# Mutating a nanobody against a bacterial DUF7718 protein

The target, a bacterial DUF7718 domain-containing protein: MVQYEAMIKDEWYGIVRYDTRHGFAHKDIIHANGRKDKQPLYFPNYSLAFTFAINDIKTLWRWYRYGYEKEMGVHE

The starting binder, a 121-residue nanobody: QVQLVETGGGSVQAGDSLTLSCAASERLSSFYAVGWYRQVPGKEREPVAALDIGDGETNYADSVEGRFTISRDNAKNTMYLRMSSLKPEDTAVYYCAAPDKDGYYPNGVYWGQGTQVTVSS

A model of the two together, with the target as the first chain:
């Protein structure tokens, strides 16, 4: 499992989670109110799912963090 | 109603360079970030490059780092993806994307229509 966490106002929050079980994956967007939006994903094997998840987070972590911070009311 | 329009796709040979453009219907400063994705039929759409509008920081997928460069021209409301040392594996439909001012990925993202890039060996 791969999870992106960010430090926001001195606390760590989980923001994006990939559950990368063999041959099956889904992506969770974890909202500030605790609700999760789940996106099923298809990959032929665990290694491809893991590589996808790492690159998604590496590329987009600012987008995910900004969205979470906006839900918390940090941005105006 | 934000519109994003990609141009610059085409067919090239391995080793060639190509630059994609994405014209926005609003100033780029109205987005906190902009980015490029690509999709091969039958596979998940994947992020390729992202640019933070506020501080200019860039992030890339490992498969393109060192070969692709995202940039912008604020005066033209346009972002670019300069692709060099192209490989057949880079063949895909390329989409530009920007998050909604109220949103966060993936539920608040504006997408372009896509432009095909084909790299022959």
């Amino acid at each position: 499992m791969v999870q992106y966490e960010a430090m926001i106002k001195d606390e760590w929050y989980g923001i994006v989670r990939y559950d990368t079980r063999h041959g099956f994956a889904h992506k969770d967007i974890i909202h500030a109110n605790g609700r999760k939006d789940k996106q099923p994903l298809y990959f032929p094997n665990y290694s491809l799912a893991f590589t996808f998840a790492i690159n998604d987070i590496k590329t987009l972590w600012r987008w995910y963090r900004y969205g979470y911070e906006k839900e918390m009311g940090v941005h105006e | 109603q934000v519109q994003l329009v990609e141009t610059g796709g085409g067919s090239v040979q391995a080793g060639d360079s190509l630059t994609l453009s994405c014209a926005a219907s609003e100033r780029l400063s109205s987005f906190y970030a902009v980015g490029w994705y690509r999709q091969v039929p039958g596979k998940e759409r994947e992020p390729v490059a992202a640019l933070d509008i506020g501080d200019g920081e860039t992030n890339y997928a490992d498969s393109v780092e060192g070969r692709f460069t995202i940039s912008r021209d604020n005066a033209k409301n346009t972002m670019y993806l300069r692709m060099s040392s192209l490989k057949p594996e880079d063949t895909a439909v390329y989409y530009c994307a920007a998050p909604d001012k109220d949103g966060y990925y993936p539920n608040g993202v504006y997408w372009g229509q896509g432009t095909q890039v084909t790299v022959s060996s």

The site centered on a helical stretch of the target, roughly Phe52 to Glu71, bordered by strand residues Ile29, His31, Asp37 and Leu41 and loop residues Tyr42 and Phe43. The nanobody met it with its framework and all three CDR loops. Numbering is sequential along each chain, not an antibody scheme.

All structures and effects on binding were computed, not measured. Each step mutated the current lead, the best design so far, and was compared with it.

## Step 1: D55S

On a quick computational pass, D55S seemed to hurt binding badly. Asp55 in CDR2 had formed a salt bridge with the target's Arg62, and the variant had no reliable pose. Serine's lack of charge was a plausible cause.

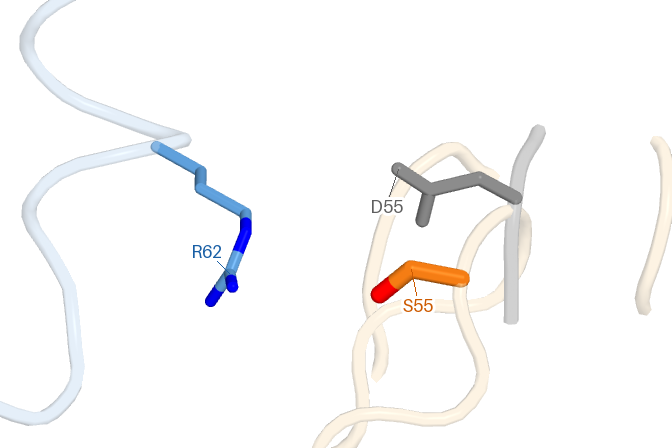
D55S beside the target's Arg62, with the old side chain gray, the new one orange and target residues blue. The close-ups each come from a single predicted structure, whose polar contacts are dashed; the text counts only contacts that most of the models share.

## Step 2: Y105F

Y105F was predicted to enhance affinity and became the current lead. In CDR3, Tyr105 had lain against the target's Lys27, Leu60 and Tyr64; phenylalanine exchanged Lys27 for Trp63. A ring without a hydroxyl probably suited this largely hydrophobic patch.

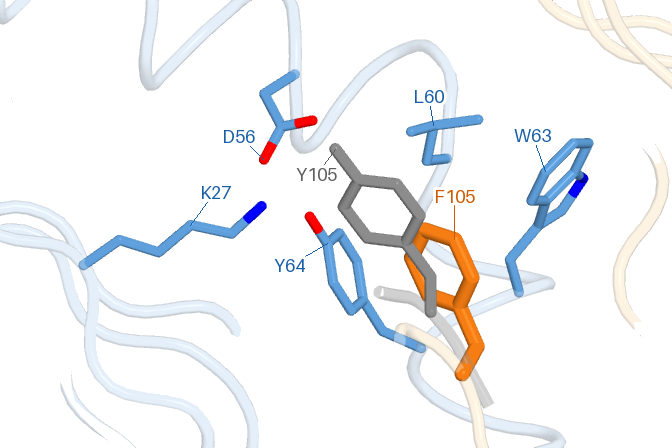
Y105F with the target's Lys27, Leu60, Trp63 and Tyr64.

## Step 3: G103Y

Against the target, G103Y was predicted to perform far worse than the current lead. Gly103 in CDR3 had made no lasting target contact, yet tyrosine left the pose uncertain. The loop may have needed glycine's small size or flexibility.

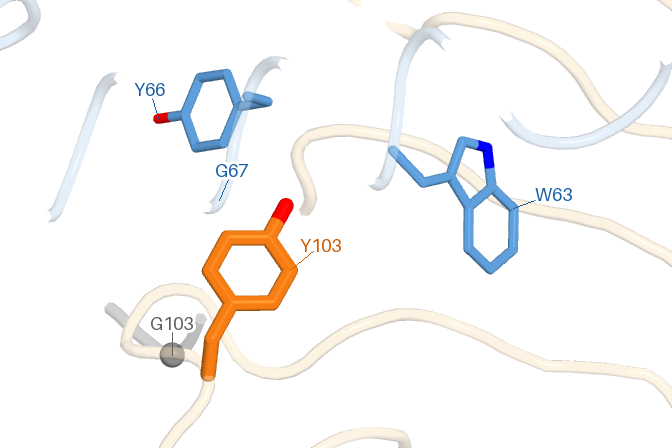
G103Y laid onto the earlier pose, near the target's Trp63, Tyr66 and Gly67.

## Step 4: D55E

The computed effect of D55E on binding was strongly unfavorable. Glutamate kept the charge, but both it and the binder's Asp52 lost their salt bridges to the target's Arg62. Contacts with the target's Asn55 and Lys70 also went, despite hydrogen bonds gained from Asn59 to Arg62 and Asn107 to Asp37. Here, charge alone was apparently insufficient.

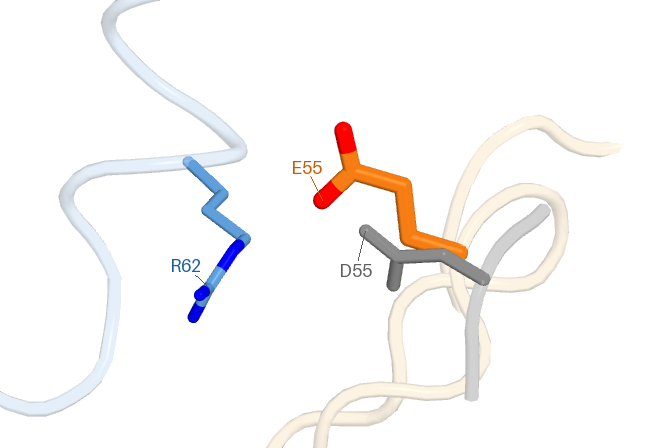
D55E beside the target's Arg62.

## Step 5: A50V, N59Y, A97W

Together, A50V, N59Y and A97W seemed to hurt modelled binding severely. In CDR2, Ala50 had touched the target's Trp63 and Asn59 its Thr59, while CDR3's Ala97 grazed Trp63. No credible pose emerged. Three larger side chains may have crowded the helix, but none was isolated.

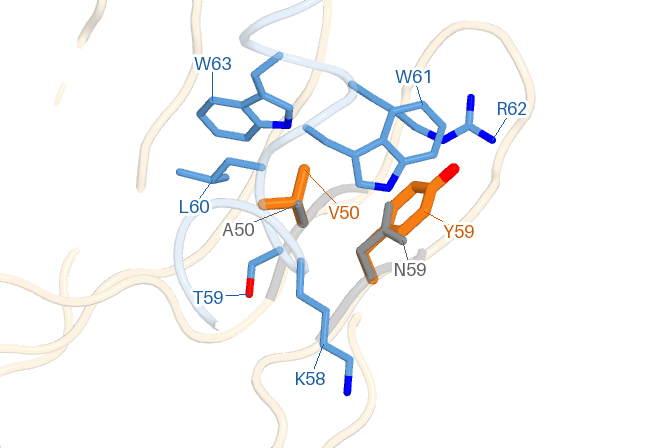
N59Y and A50V laid onto the earlier pose, along the target's Lys58 to Trp63.

## Step 6: Y32L, D52H, P99E

The Y32L, D52H, P99E variant was predicted to lower affinity sharply. CDR1's Tyr32 had contacted the target's Trp63 and Tyr66, CDR2's Asp52 had paired with Arg62, and CDR3's Pro99 had rested on Trp63. Losing an aromatic ring and a salt bridge while putting charge beside tryptophan could explain the unresolved pose.

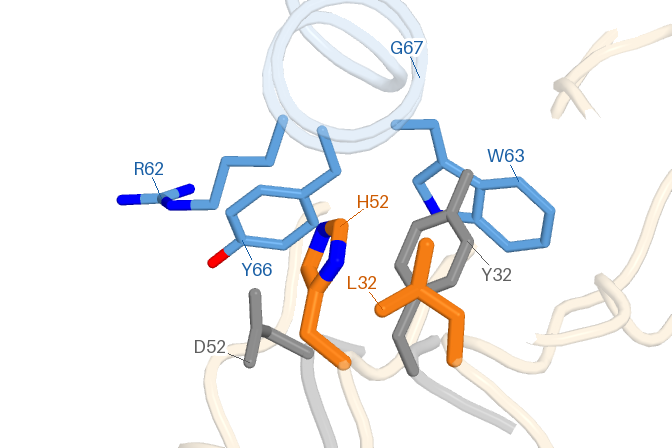
Y32L and D52H with the target's Arg62, Trp63 and Tyr66.

## Step 7: Y32F, A50W, Y104H

With Y32F, A50W and Y104H, predicted performance fell far below the current lead's. Positions 32 and 50 had flanked the target's Trp63, and CDR3's Tyr104 had lain along Lys70 and Glu71. No dependable pose was found. Tryptophan's bulk at 50 was one suspect.

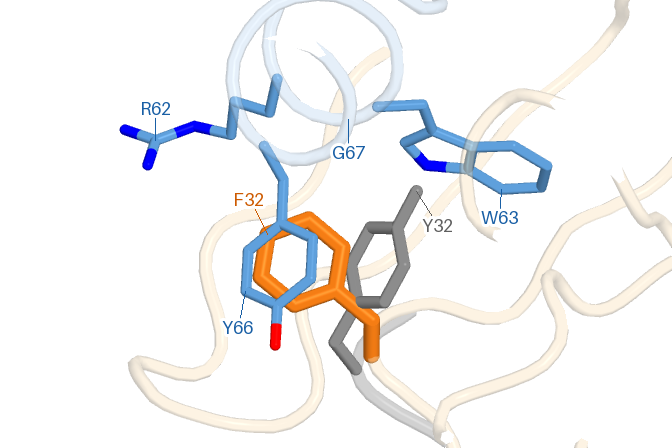
Y32F laid onto the earlier pose, near the target's Trp63 and Tyr66.

## Step 8: Y32F, V34M, A50S

The computed effect of Y32F, V34M and A50S was favorable, and all were carried forward. Phe32 kept its packing on the target's Trp63 and Tyr66 but lost tyrosine's hydrogen bond to the Trp63 backbone. CDR1's Met34, like valine, only brushed Trp63. Ser50 stayed against Trp63 and added packing and a hydrogen bond to the backbone of the target's Thr59, a plausible but unisolated source of the gain.

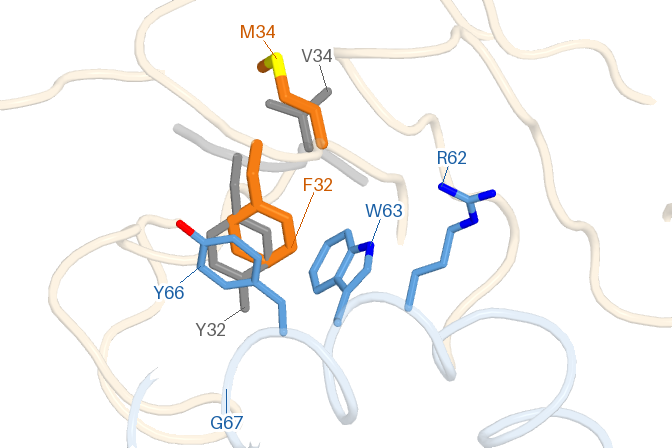
Y32F and V34M near the target's Trp63 and Tyr66.

## Step 9: D55G, Y104E, P106G

In the prediction, D55G, Y104E and P106G seemed to hurt binding greatly. They removed a salt bridge to the target's Arg62, a ring against Lys70 and Glu71, and a CDR3 proline against Ile29. No trustworthy pose remained, and any of these losses could have contributed.

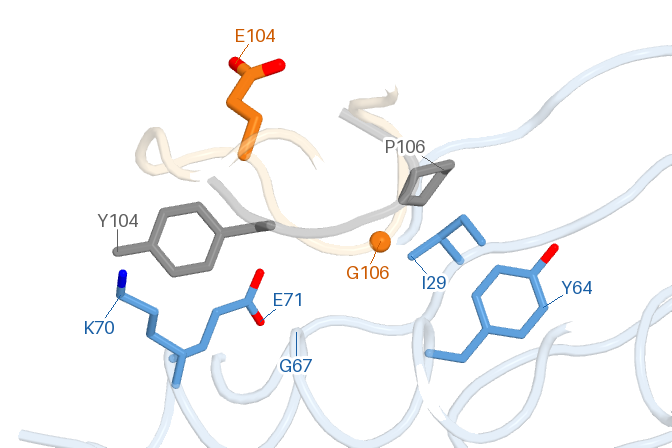
Y104E and P106G with the target's Ile29, Lys70 and Glu71.

## Step 10: D52E

D52E was predicted to roughly preserve affinity and was not adopted. Glutamate retained the packing and salt bridge with the target's Arg62, although the binder's Ser50 lost its packing on Thr59. This position apparently accepted either acid.

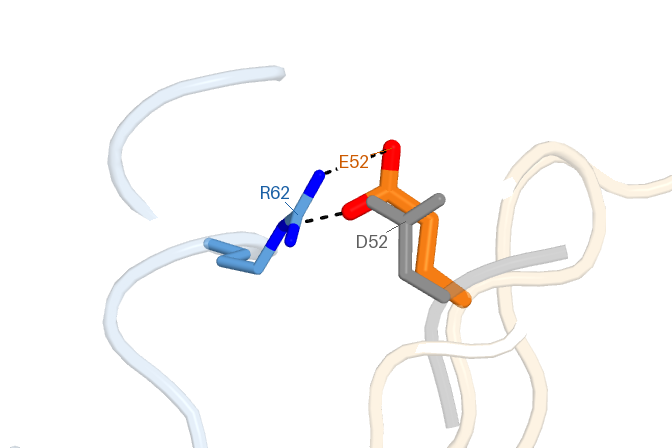
D52E beside the target's Arg62.

## Step 11: G103Y

On the updated lead, G103Y was again predicted to perform far worse. Gly103 now skimmed the target's Lys70, and tyrosine gave no settled pose. So faint a contact hardly explained the drop, pointing again to loop shape.

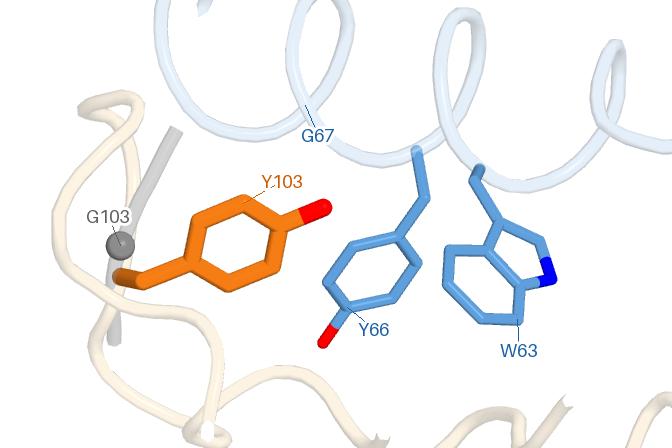
G103Y laid onto the earlier pose, near the target's Trp63, Tyr66 and Gly67.

## Step 12: A33P

The modelled effect of A33P was highly unfavorable. Ala33 in CDR1 had sat against the target's Trp63, and the variant could not be placed reliably. Proline's rigid ring may have distorted or crowded the loop.

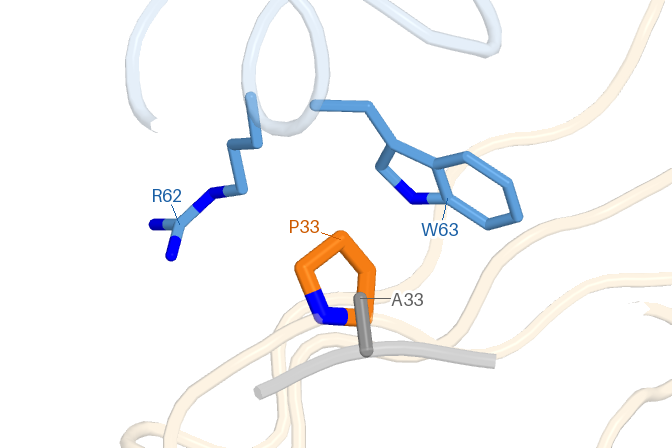
A33P laid onto the earlier pose, near the target's Arg62 and Trp63.

## Step 13: A33L, S50A, F105Y

A33L, S50A and F105Y together seemed to hurt predicted binding heavily. Leu33 reached beyond the target's Trp63 to Arg62 and Tyr66, Tyr105 regained Lys27, and Tyr104 gained Gly67. However, the binder's Phe32 lost Trp63, and Ala50 lost both Trp63 and the hydrogen bond to Thr59. The added contacts apparently did not compensate.

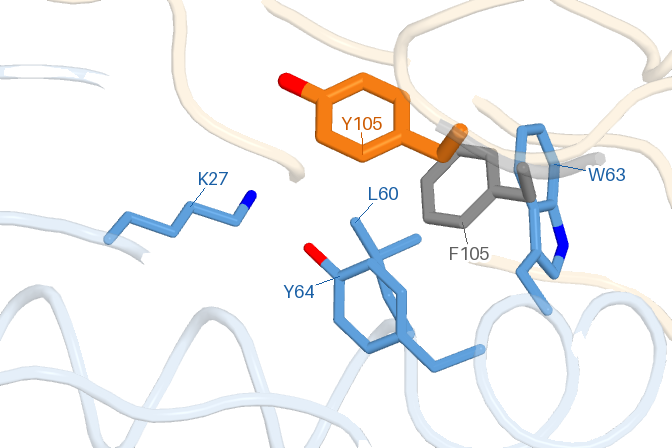
F105Y with the target's Lys27, Leu60, Trp63 and Tyr64.

## Step 14: E57D

E57D was predicted to reduce affinity drastically. Glu57 in CDR2 had lain against the target's Arg62, and aspartate yielded no convincing pose. Since the charge was unchanged, the shorter reach was a likely cause.

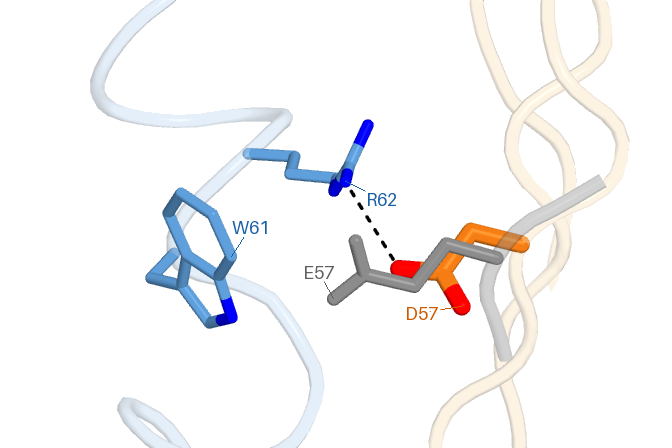
E57D with the target's Trp61 and Arg62.

## Step 15: D55N, Y104P, F105G

The D55N, Y104P, F105G variant was predicted to perform far below the current lead. It neutralized a partner of the target's Arg62 and removed the rings facing Lys70 and Glu71 and Leu60, Trp63 and Tyr64. The pose became unreliable, with no single cause separable.

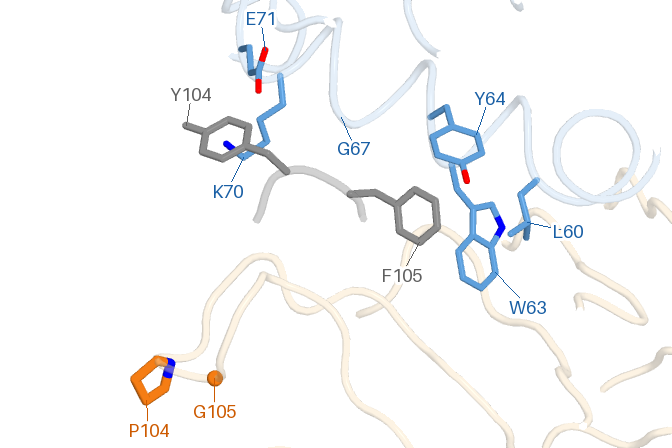
F105G and Y104P laid onto the earlier pose, near the target's Leu60, Trp63, Tyr64, Lys70 and Glu71.

## Step 16: A33G, N107D, V109L

The computed effect of A33G, N107D and V109L was favorable, making this the current lead. Gly33 only grazed the target's Trp63, and the framework's Tyr37 lost contact with it. In CDR3, Leu109 newly brushed Trp63, while Asp107 put a like charge near the target's Asp37, which asparagine had touched lightly. These contacts did not explain the gain.

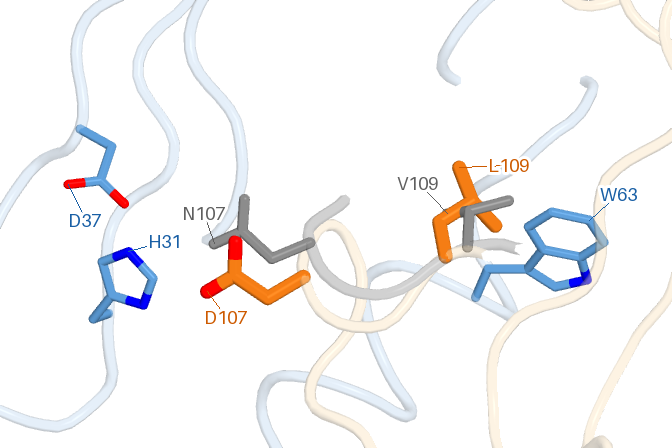
N107D and V109L with the target's His31, Asp37 and Trp63.

## Step 17: F32I, D55E, N59Y

F32I, D55E and N59Y seemed to hurt modelled binding. Ile32 kept the target's Tyr66 but lost Trp63. Glu55 held the Arg62 salt bridge this time, and Tyr59 extended from the target's Thr59 to Trp61 and Arg62, hydrogen bonding to the arginine. The binder's Ser50 and Glu57 lost packing on Thr59 and Arg62, respectively, so the losses may have outweighed the gains.

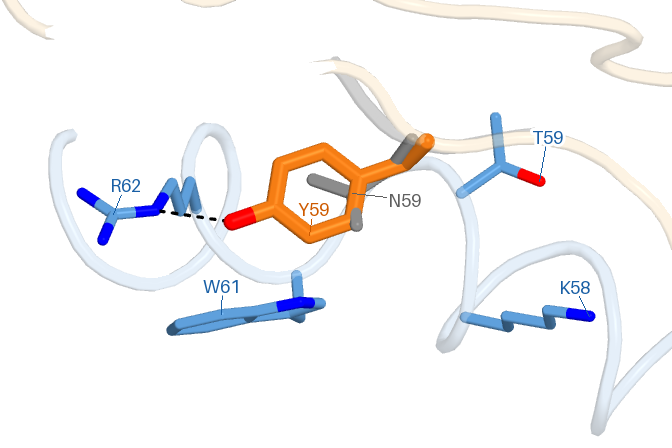
N59Y with the target's Thr59, Trp61 and Arg62.

## Step 18: G103K

G103K was predicted to lower affinity. Glycine had skimmed the target's Lys70, whereas lysine found no stable partner. As with tyrosine, a side chain here may have disturbed CDR3.

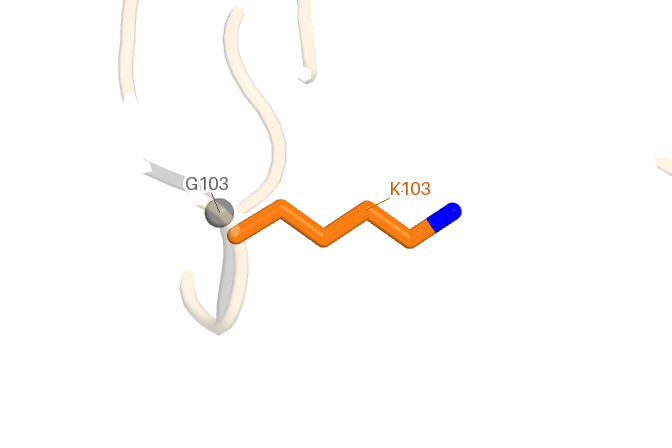
G103K, with no target residue near enough to be drawn.

## Step 19: F32Y, S50A, F105Y

With F32Y, S50A and F105Y, predicted performance was far worse than the current lead's. Tyr32 still lay against the target's Trp63 and Tyr66, but Ala50 lacked the hydrogen bond to Thr59, and Tyr105 came away from Trp63 and Tyr64. This was consistent with steps 2 and 8.

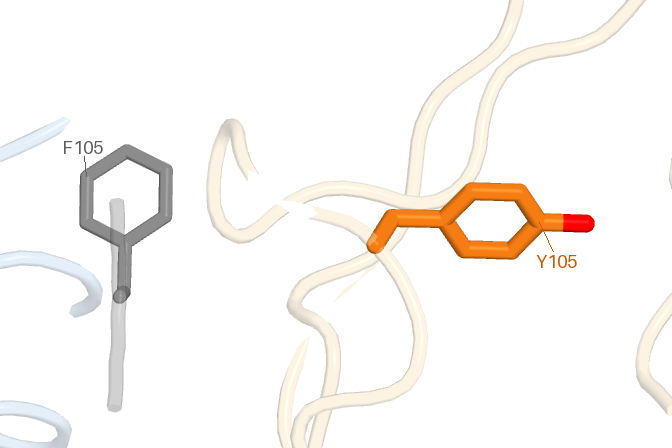
F105Y with the old binder laid onto the new pose, and no target residue near enough to be drawn.

## What the target wants from a binder

The best design came from step 16 and carried Y32F, A33G, V34M, A50S, Y105F, N107D and V109L. It was predicted to bind far better than the start, with moderate confidence in its interface.

Its sequence: QVQLVETGGGSVQAGDSLTLSCAASERLSSFFGMGWYRQVPGKEREPVASLDIGDGETNYADSVEGRFTISRDNAKNTMYLRMSSLKPEDTAVYYCAAPDKDGYFPDGLYWGQGTQVTVSS

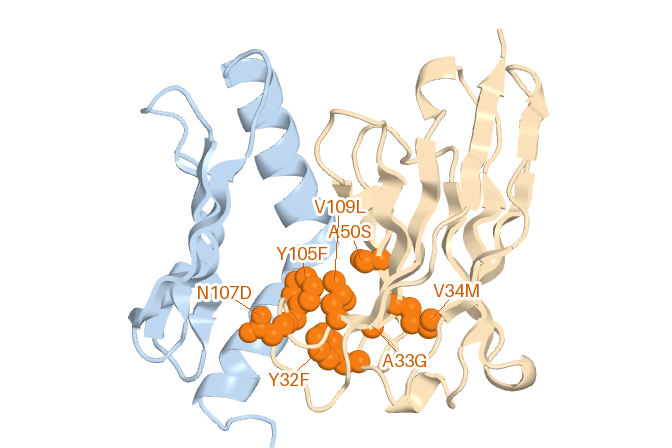
The final complex, with the target pale blue, the binder pale orange and side chains changed from the start as orange spheres.

The predictions favored surrounding the target's Trp63 with aromatic rings at binder positions 32 and 105 and small residues at 33 and 50. Phenylalanine at 105 was the only improvement isolated; serine at 50, bonding to Thr59's backbone, arrived with other mutations. Around the target's Arg62, they favored three acids: aspartate or glutamate at 52, aspartate at 55 and glutamate at 57.

The framework also carried contacts, though these were never mutated. Glu44 and Glu46 met the target's Phe52, Pro47 and Tyr37 its Leu60, and Asp62 and Glu65 paired with its Lys58.

The predictions argued against replacing Gly103, putting proline at 33, shortening Glu57 or changing Asp55. Less certainly, because the mutations came in groups, they disfavored bulk at 33 or 50 and losing Tyr104.